Engineer: The target is a CRAL-TRIO domain-containing protein from Obtectomera: MSTEAECDGCGDGDEGRNVSELLLPQYALATGGLARDHRPLITFPDNNNFHIITPSEYRRLLLYLTSVPSLLEADMGFHIIIDRRKDRWNSVKTVLLRISEFFPGIIHAVYVLRPASFLQKALSEVSSKLFKEEFRFRVLVCSSVEELYEHFDRSQLTADLGGDLQYSHAEWIQQRIALEKFSTLMKEISSKLDEFMHEIVDCDMGNDPTQTKDLLDCQENRRV

The starting nanobody, numbered sequentially rather than by an antibody scheme, is: EVQLVESGGGLVQPGGSLRLSCAASGSSISDYINAWYRQAPGKGRELVAGITRRGSTAYADSVKGRFTISRDNAKNTLYLQMNSLRPEDTAVYYCAFNPLVLSPDEGPAYWGQGTLVTVSS

Here is the predicted structure of the unmutated complex.
């Protein structure tokens, strides 16, 4: 993956990895699956490298992934699946704090596939209440992937979550590269069309029939 | 670095009141969940009260209705008002700033040095 990822509005990208470098390790994914309520889904696959991500890198990655759905879809809010079945609770806490800190207004619900060694019954009532009050989105701790199926059809989940959604990260990245190149090209074309429209207006604009004829002539000269 | 300094502990008779303070420096207390823990002699530390960044509070059952956690962001200070004190409240009280503690083998990010509260006749 070698696309130039542009961090529009970020200033310089000198701190840490760019978006392209952050997408490759699959720290978080936008697989295209939807919840039963039609909200888009972002997943955090189970991997043991999460501690490598700096806060600024994490923000950069999530800003990009939350821009993948259309504006209408993103406005409905996101479902998040955090898979940490092979990790410790500290890894879950880190992800929860990051999404709470950076994107609290766009999260609808978070589903945590808990570490196998997690001793949930050891949590005090104080800690549980503070957790619930700190995060203004629902957090559901799941003991197994089957607990996800009330909220997600299996056709919308990848195989690692017990579903049958076909997802190739390499293909997804190639599609993103092509879409970014196309978007850049369309901006260039739109700008050139705007310049053309301004030239037509400058040539002839008015209520006079003579001025109207000149506008038509001006347009005809540019068609070839 | 964040530094926390507790004060206001002392000797008090059963039924009495104390107000603990925790002065913070190095960061704003509004950027953290704030909490009071206590540790009785020979026991582990117990979370007794907490307050979220937005001001929601939670209390251990043993202190509900008697203790009130609060903070003053302008003074960067956390408080614990302790009323109707009992001998079993005797402990060293610590303020703490932390991410959420969700398992027994995790601690808060920052601790104070503690202030002793003794409740006896």
């Amino acid at each position: 993956m070698s696309t130039e990822a542009e961090c529009d509005g970020c200033g310089d990208g000198d701190e840490g990895r760019n978006v392209s470098e952050l997408l490759l390790p699959q720290y978080a994914l936008a697989t295209g699956g939807l919840a039963r309520d039609h909200r888009p889904l972002i997943t955090f696959p189970d991997n043991n490298n999460f501690h490598i991500i700096t806060p600024s890198e994490y923000r950069r990655l999530l800003l990009y992934l939350t821009s993948v759905p259309s504006l209408l879809e993103a406005d409905m809010g996101f479902h998040i699946i955090i898979d940490r079945r092979k990790d410790r609770w500290n890894s879950v806490k880190t992800v929860l704090l990051r999404i709470s800190e950076f994107f609290p207004g766009i999260i609808h619900a978070v589903y945590v596939l808990r570490p196998a060694s997690f001793l949930q019954k050891a949590l005090s009532e104080v800690s549980s209440k503070l957790f619930k009050e700190e995060f203004r989105f629902r957090v559901l701790v799941c003991s197994s992937v089957e607990e996800l199926y009330e909220h997600f059809d299996r056709s919308q989940l990848t195989a690692d979550l017990g579903g049958d959604l076909q997802y190739s990260h390499a293909e997804w990245i190639q599609q993103r590269i092509a879409l970014e190149k196309f978007s850049t090209l369309m901006k260039e074309i739109s700008s050139k069309l705007d310049e053309f429209m301004h030239e037509i207006v400058d040539c002839d604009m008015g209520n006079d029939p003579t001025q109207t004829k000149d506008l038509l002539d001006c347009q005809e000269n540019r068609r070839v | 670095e964040v530094q926390l300094v507790e004060s206001g502990g002392g000797l008090v008779q059963p039924g009495g009141s104390l107000r603990l303070s925790c002065a913070a420096s190095g960061s704003s207390i509004s950027d953290y969940i704030n909490a009071w823990y206590r540790q009785a002699p020979g026991k582990g530390r117990e979370l007794v009260a907490g307050i979220t960044r937005r001001g929601s509070t939670a209390y251990a059952d043993s202190v509900k209705g008697r203790f009130t956690i609060s903070r003053d962001n302008a003074k960067n200070t956390l408080y614990l008002q302790m009323n109707s004190l009992r001998p079993e409240d005797t402990a060293v009280y610590y303020c703490a700033f932390n991410p959420l503690v969700l398992s027994p083998d995790e601690g808060p990010a920052y601790w104070g040095q503690g202030t002793l509260v003794t409740v006896s006749s």

How does it sit?

Analyst: Its CDR2 meets the target's acidic Glu133 and Glu134, with binder Arg53 salt-bridging the latter. In CDR3, Leu100 and Leu102 cover a hydrophobic target patch including Trp89, Leu130, Phe131 and Phe135, while Glu106 pairs with target Lys93. All structures and outcomes here are computed, without experimental confirmation. Each round builds on the template, the best design so far.

Engineer: Do R54K, L100V, L102Y and E106L send predicted binding up, down or flat?

Analyst: Far down, with no reliable pose. Both CDR3 leucines change, the charge facing target Lys93 disappears, and lysine replaces the arginine that hydrogen-bonds to the backbone of target Glu133 and Glu134. Any of these could contribute.

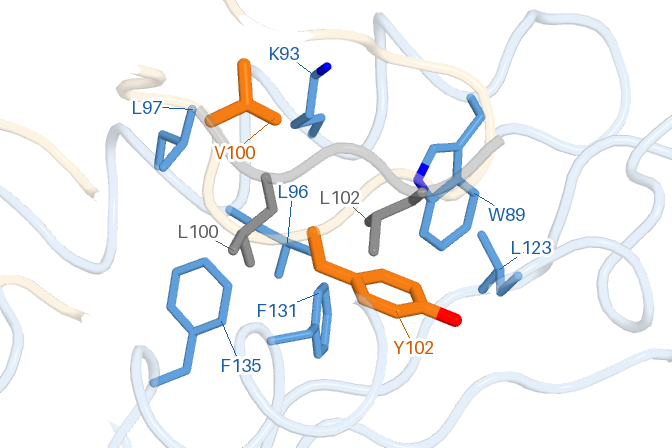
L102Y and L100V overlaid on the template's pose near target Trp89, Phe131 and Phe135, with old side chains gray, new ones orange and target residues blue. Only one of the repeated predictions is pictured each time, with dashes for its possible hydrogen bonds; the text goes by what most predictions agree on, which may be fewer bonds.

Engineer: Would you expect I29V to help engagement?

Analyst: No, predicted engagement seems unaffected, so the template stays. Neither side chain at this CDR1 position makes steady contact with the target.

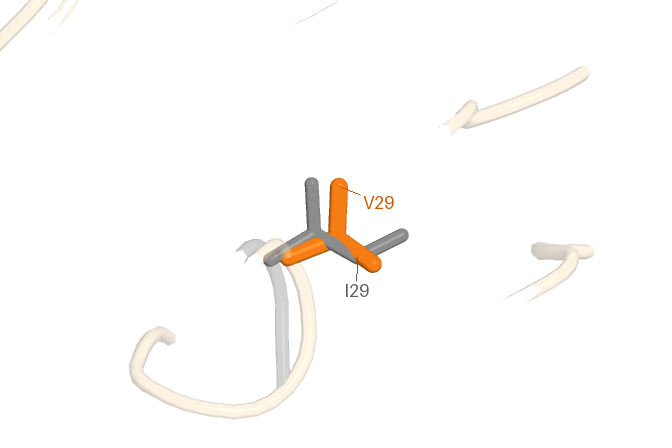
I29V, with the old binder overlaid on the new pose and no target residue close enough to draw.

Engineer: Is G50D likely to hurt the interaction?

Analyst: Yes, it is predicted to hurt badly. Gly50 in CDR2 grazes target Val126 and Leu130, and the variant cannot be placed confidently. A charged side chain probably fits poorly against those nonpolar neighbours.

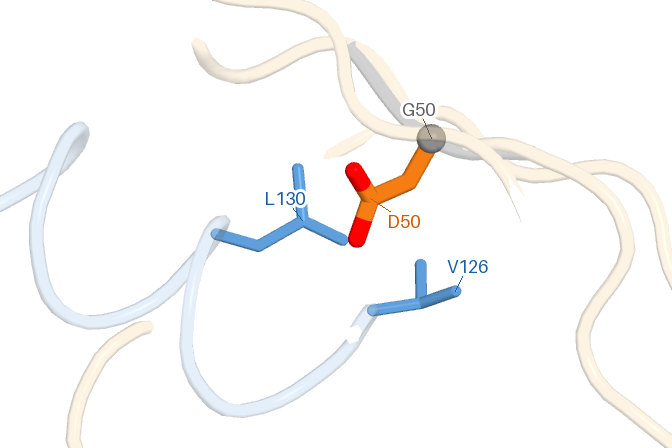
G50D overlaid on the template's pose beside target Val126 and Leu130.

Engineer: Do G50S, R54D, T57Y and L100V give the target a stronger partner?

Analyst: No, a much weaker one is predicted, with no dependable pose. Binder Arg54 bonds to the backbone of target Glu133 and Glu134, whose side chains might repel an aspartate. But the other mutations alter residues beside target Lys129 and the hydrophobic patch, so the cause is unresolved.

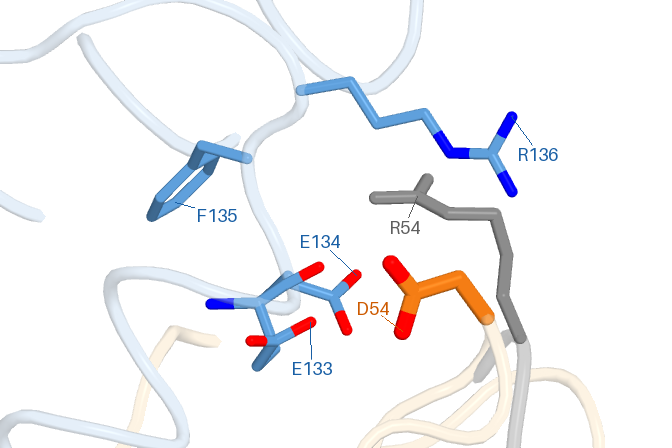
R54D overlaid on the template's pose near target Glu133, Glu134 and Arg136.

Engineer: Up, down or flat for R53N, T57R, V101L and D105G?

Analyst: Sharply down in predicted binding, and the pose is uncertain. In the template, Thr57 bonds through backbone to target Lys129, while Val101 and Asp105 make little contact. Losing Arg53's salt bridge to target Glu134 is a plausible cause, though not isolated.

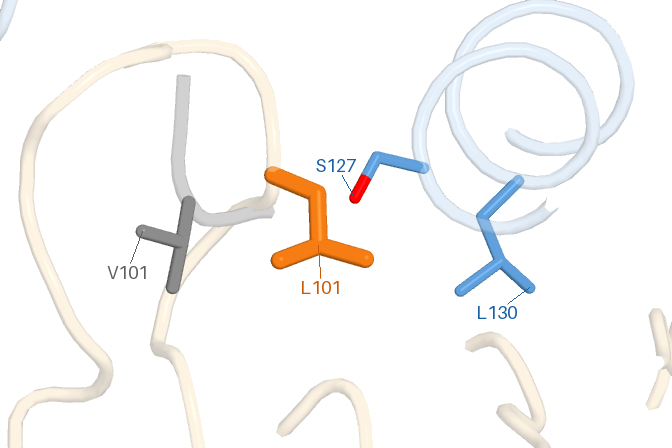
V101L beside target Ser127 and Leu130.

Engineer: Should I51Y, S56R, L102F and S103D help engagement?

Analyst: No, modelled engagement is about the same, and none is kept. The pose shifts, with binder Arg56 trading serine's hydrogen bond for a salt bridge to target Glu133, and Asp103 gaining one to target Lys93. Meanwhile, binder Phe102 leaves the hydrophobic patch for target Ser127, and Leu100 loses target Phe131 and Phe135. The gains and losses may cancel.

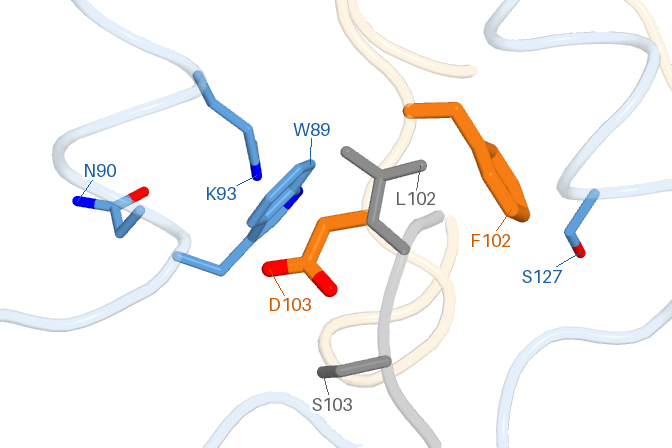
L102F and S103D near target Trp89, Lys93 and Ser127, with the old binder overlaid on the new pose.

Engineer: Are P99L, V101P, L102P and E106D likely to hurt?

Analyst: No, they are predicted to help, and all four enter the template. The pose shifts, and binder Leu99 makes a new contact with target Leu97. Where valine made only glancing contact, Pro101 nestles against target Leu130, Phe131 and Phe135. Pro102 exchanges leucine's packing for a backbone hydrogen bond to target Ser127, while Asp106 keeps the bridge to target Lys93 and adds Trp89. The prolines may shape CDR3 to fit the patch, but the credit is shared.

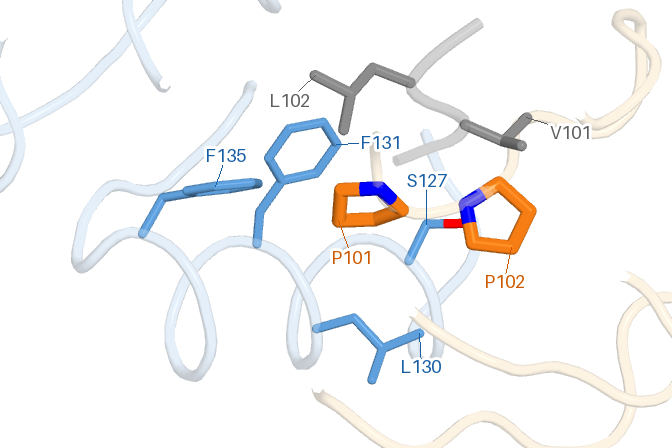
L102P and V101P near target Ser127, Leu130, Phe131 and Phe135, with the old binder overlaid on the new pose.

Engineer: Do S56R, L100G, P101V and D106P make a stronger partner?

Analyst: No, a far weaker one is expected, with no trustworthy pose. Glycine removes the side chain lying against target Leu96, Leu97 and Phe135, valine replaces the well-packed proline, and Pro106 cannot salt-bridge target Lys93. CDR3 probably loses several supports at once.

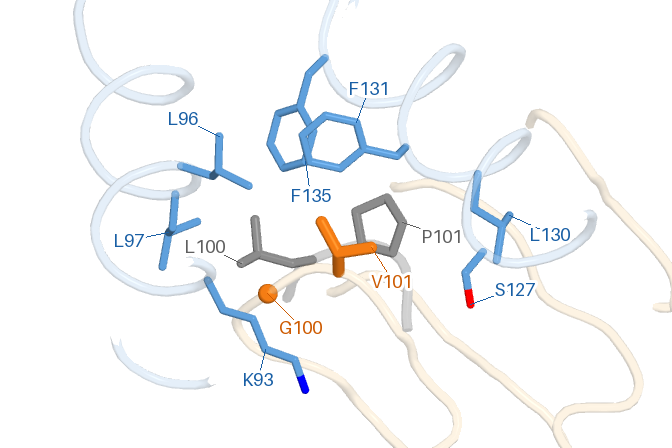
P101V and L100G near target Lys93, Leu97, Phe131 and Phe135.

Engineer: Is R53Y up, down or flat?

Analyst: Predicted binding goes far down, leaving no convincing pose. Tyrosine cannot reproduce arginine's salt bridge to target Glu134, and as a lone mutation it suggests that this CDR2 arginine is an anchor.

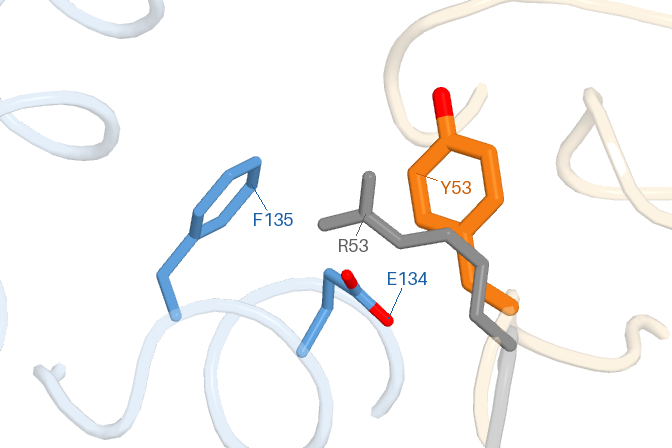
R53Y beside target Glu134 and Phe135.

Engineer: Would you expect R54M to help?

Analyst: No, computed engagement is essentially unchanged, so Arg54 stays. In this template it only brushes target Glu133 and Glu134, and methionine likewise skims Glu134, which may explain the tolerance. A new hydrogen bond from binder Ser103 to target Gln120 brings no evident benefit.

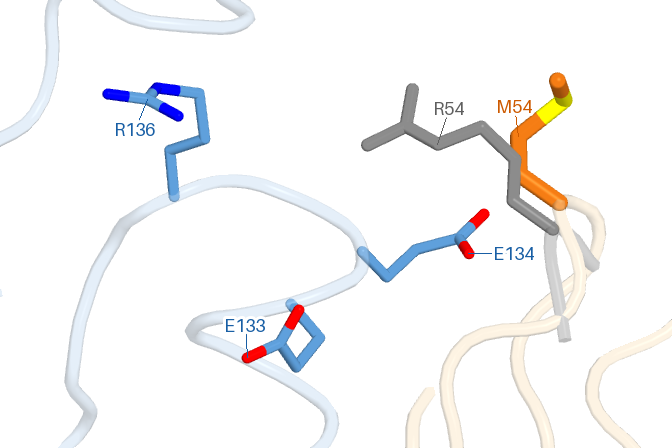
R54M near target Glu133, Glu134 and Arg136.

Engineer: Is P108D likely to hurt the interaction?

Analyst: No, the prediction improves, and it joins the template. This CDR3 proline has no steady contact, whereas aspartate salt-bridges target Lys93. A second acidic partner appears to suit that lysine.

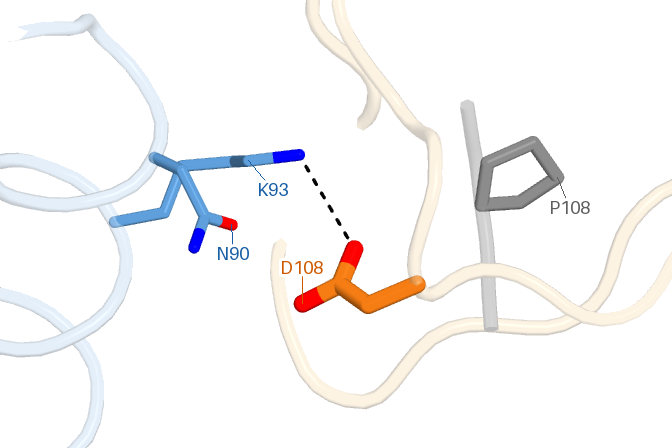
P108D near target Asn90 and Lys93, with the old binder overlaid on the new pose.

Engineer: Do L99V, L100V, S103L and D105G give a stronger partner?

Analyst: Yes, a stronger one is predicted, and all four carry forward. Binder Leu103 replaces serine's hydrogen bond to target Trp89 with packing against Trp89, Phe118, Leu123 and Phe131. Val99 eases off target Leu97, Val100 loses target Leu96, and Gly105 gives up a backbone bond to target Lys93. The added hydrophobic burial may outweigh those losses, though no mutation is isolated.

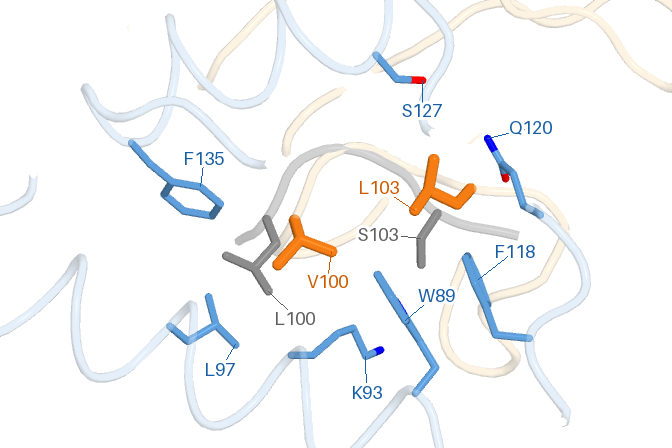
L100V and S103L near target Trp89, Leu97, Phe118 and Phe135.

Engineer: Up, down or flat for V100L, P101L, G105D and D108F?

Analyst: Far down, by the prediction. Binder Leu101 keeps target Phe131 but loses Leu130 and Phe135. Phe108 rests against target Lys93 without aspartate's salt bridge or its hydrogen bond to target Asn90. Those two are the likelier causes, since Leu100 and Asp105 both appear in earlier templates.

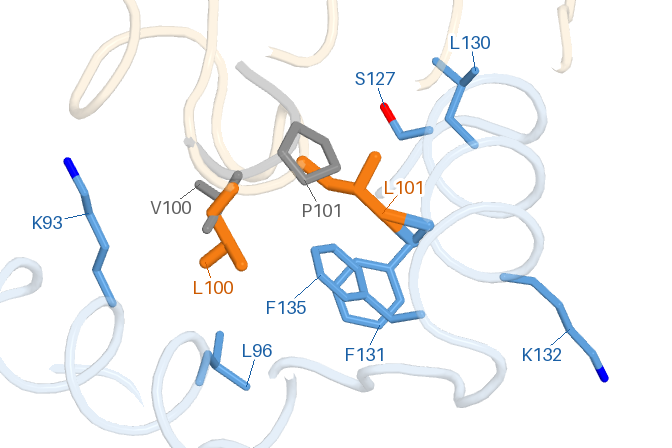
V100L and P101L near target Lys93, Leu130, Phe131 and Phe135.

Engineer: Should I33L, G50A, R53K and N98R help engagement?

Analyst: No, they are expected to hinder it. Binder Lys53 keeps the charge yet loses arginine's salt bridge and backbone bond to target Glu134. Leu33 in CDR1 also leaves that glutamate, joining Ala50 against target Leu130, while Arg98 in CDR3 finds no steady partner. The looser hold on target Glu134 may explain the decline.

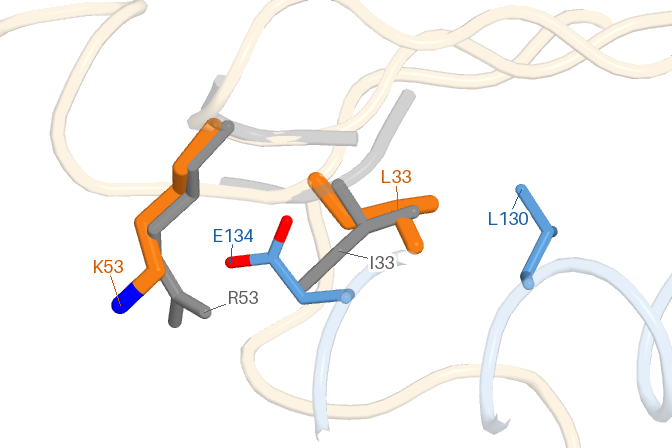
R53K and I33L near target Leu130 and Glu134.

Engineer: Which design is best overall?

Analyst: The one carrying P99V, L100V, V101P, L102P, S103L, D105G, E106D and P108D, all in CDR3. Its modelled interface is confident, and it is predicted to be far better than the start: EVQLVESGGGLVQPGGSLRLSCAASGSSISDYINAWYRQAPGKGRELVAGITRRGSTAYADSVKGRFTISRDNAKNTLYLQMNSLRPEDTAVYYCAFNVVPPLPGDGDAYWGQGTLVTVSS

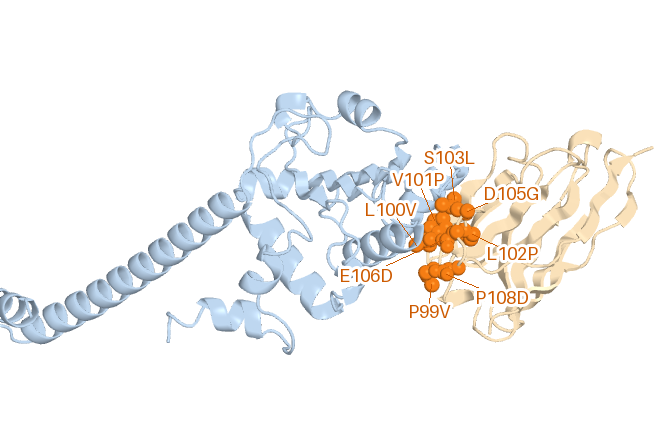
The final complex, with the target pale blue, the binder pale orange and side chains that differ from the start as orange spheres.

Engineer: What does this target want from a binder?

Analyst: The predictions favor nonpolar CDR3 side chains, here Val100, Pro101 and Leu103, over the target patch of Trp89, Leu97, Phe118, Leu123, Leu130, Phe131 and Phe135, although these arrive in groups. They also favor acids at binder positions 106 and 108 around target Lys93, and arginine at binder position 53 against target Glu134. The binder tolerates I29V and R54M without gain. The predictions argue against aspartate at binder position 50, replacing Arg53, and combinations that strip away CDR3's packing and its acidic contacts.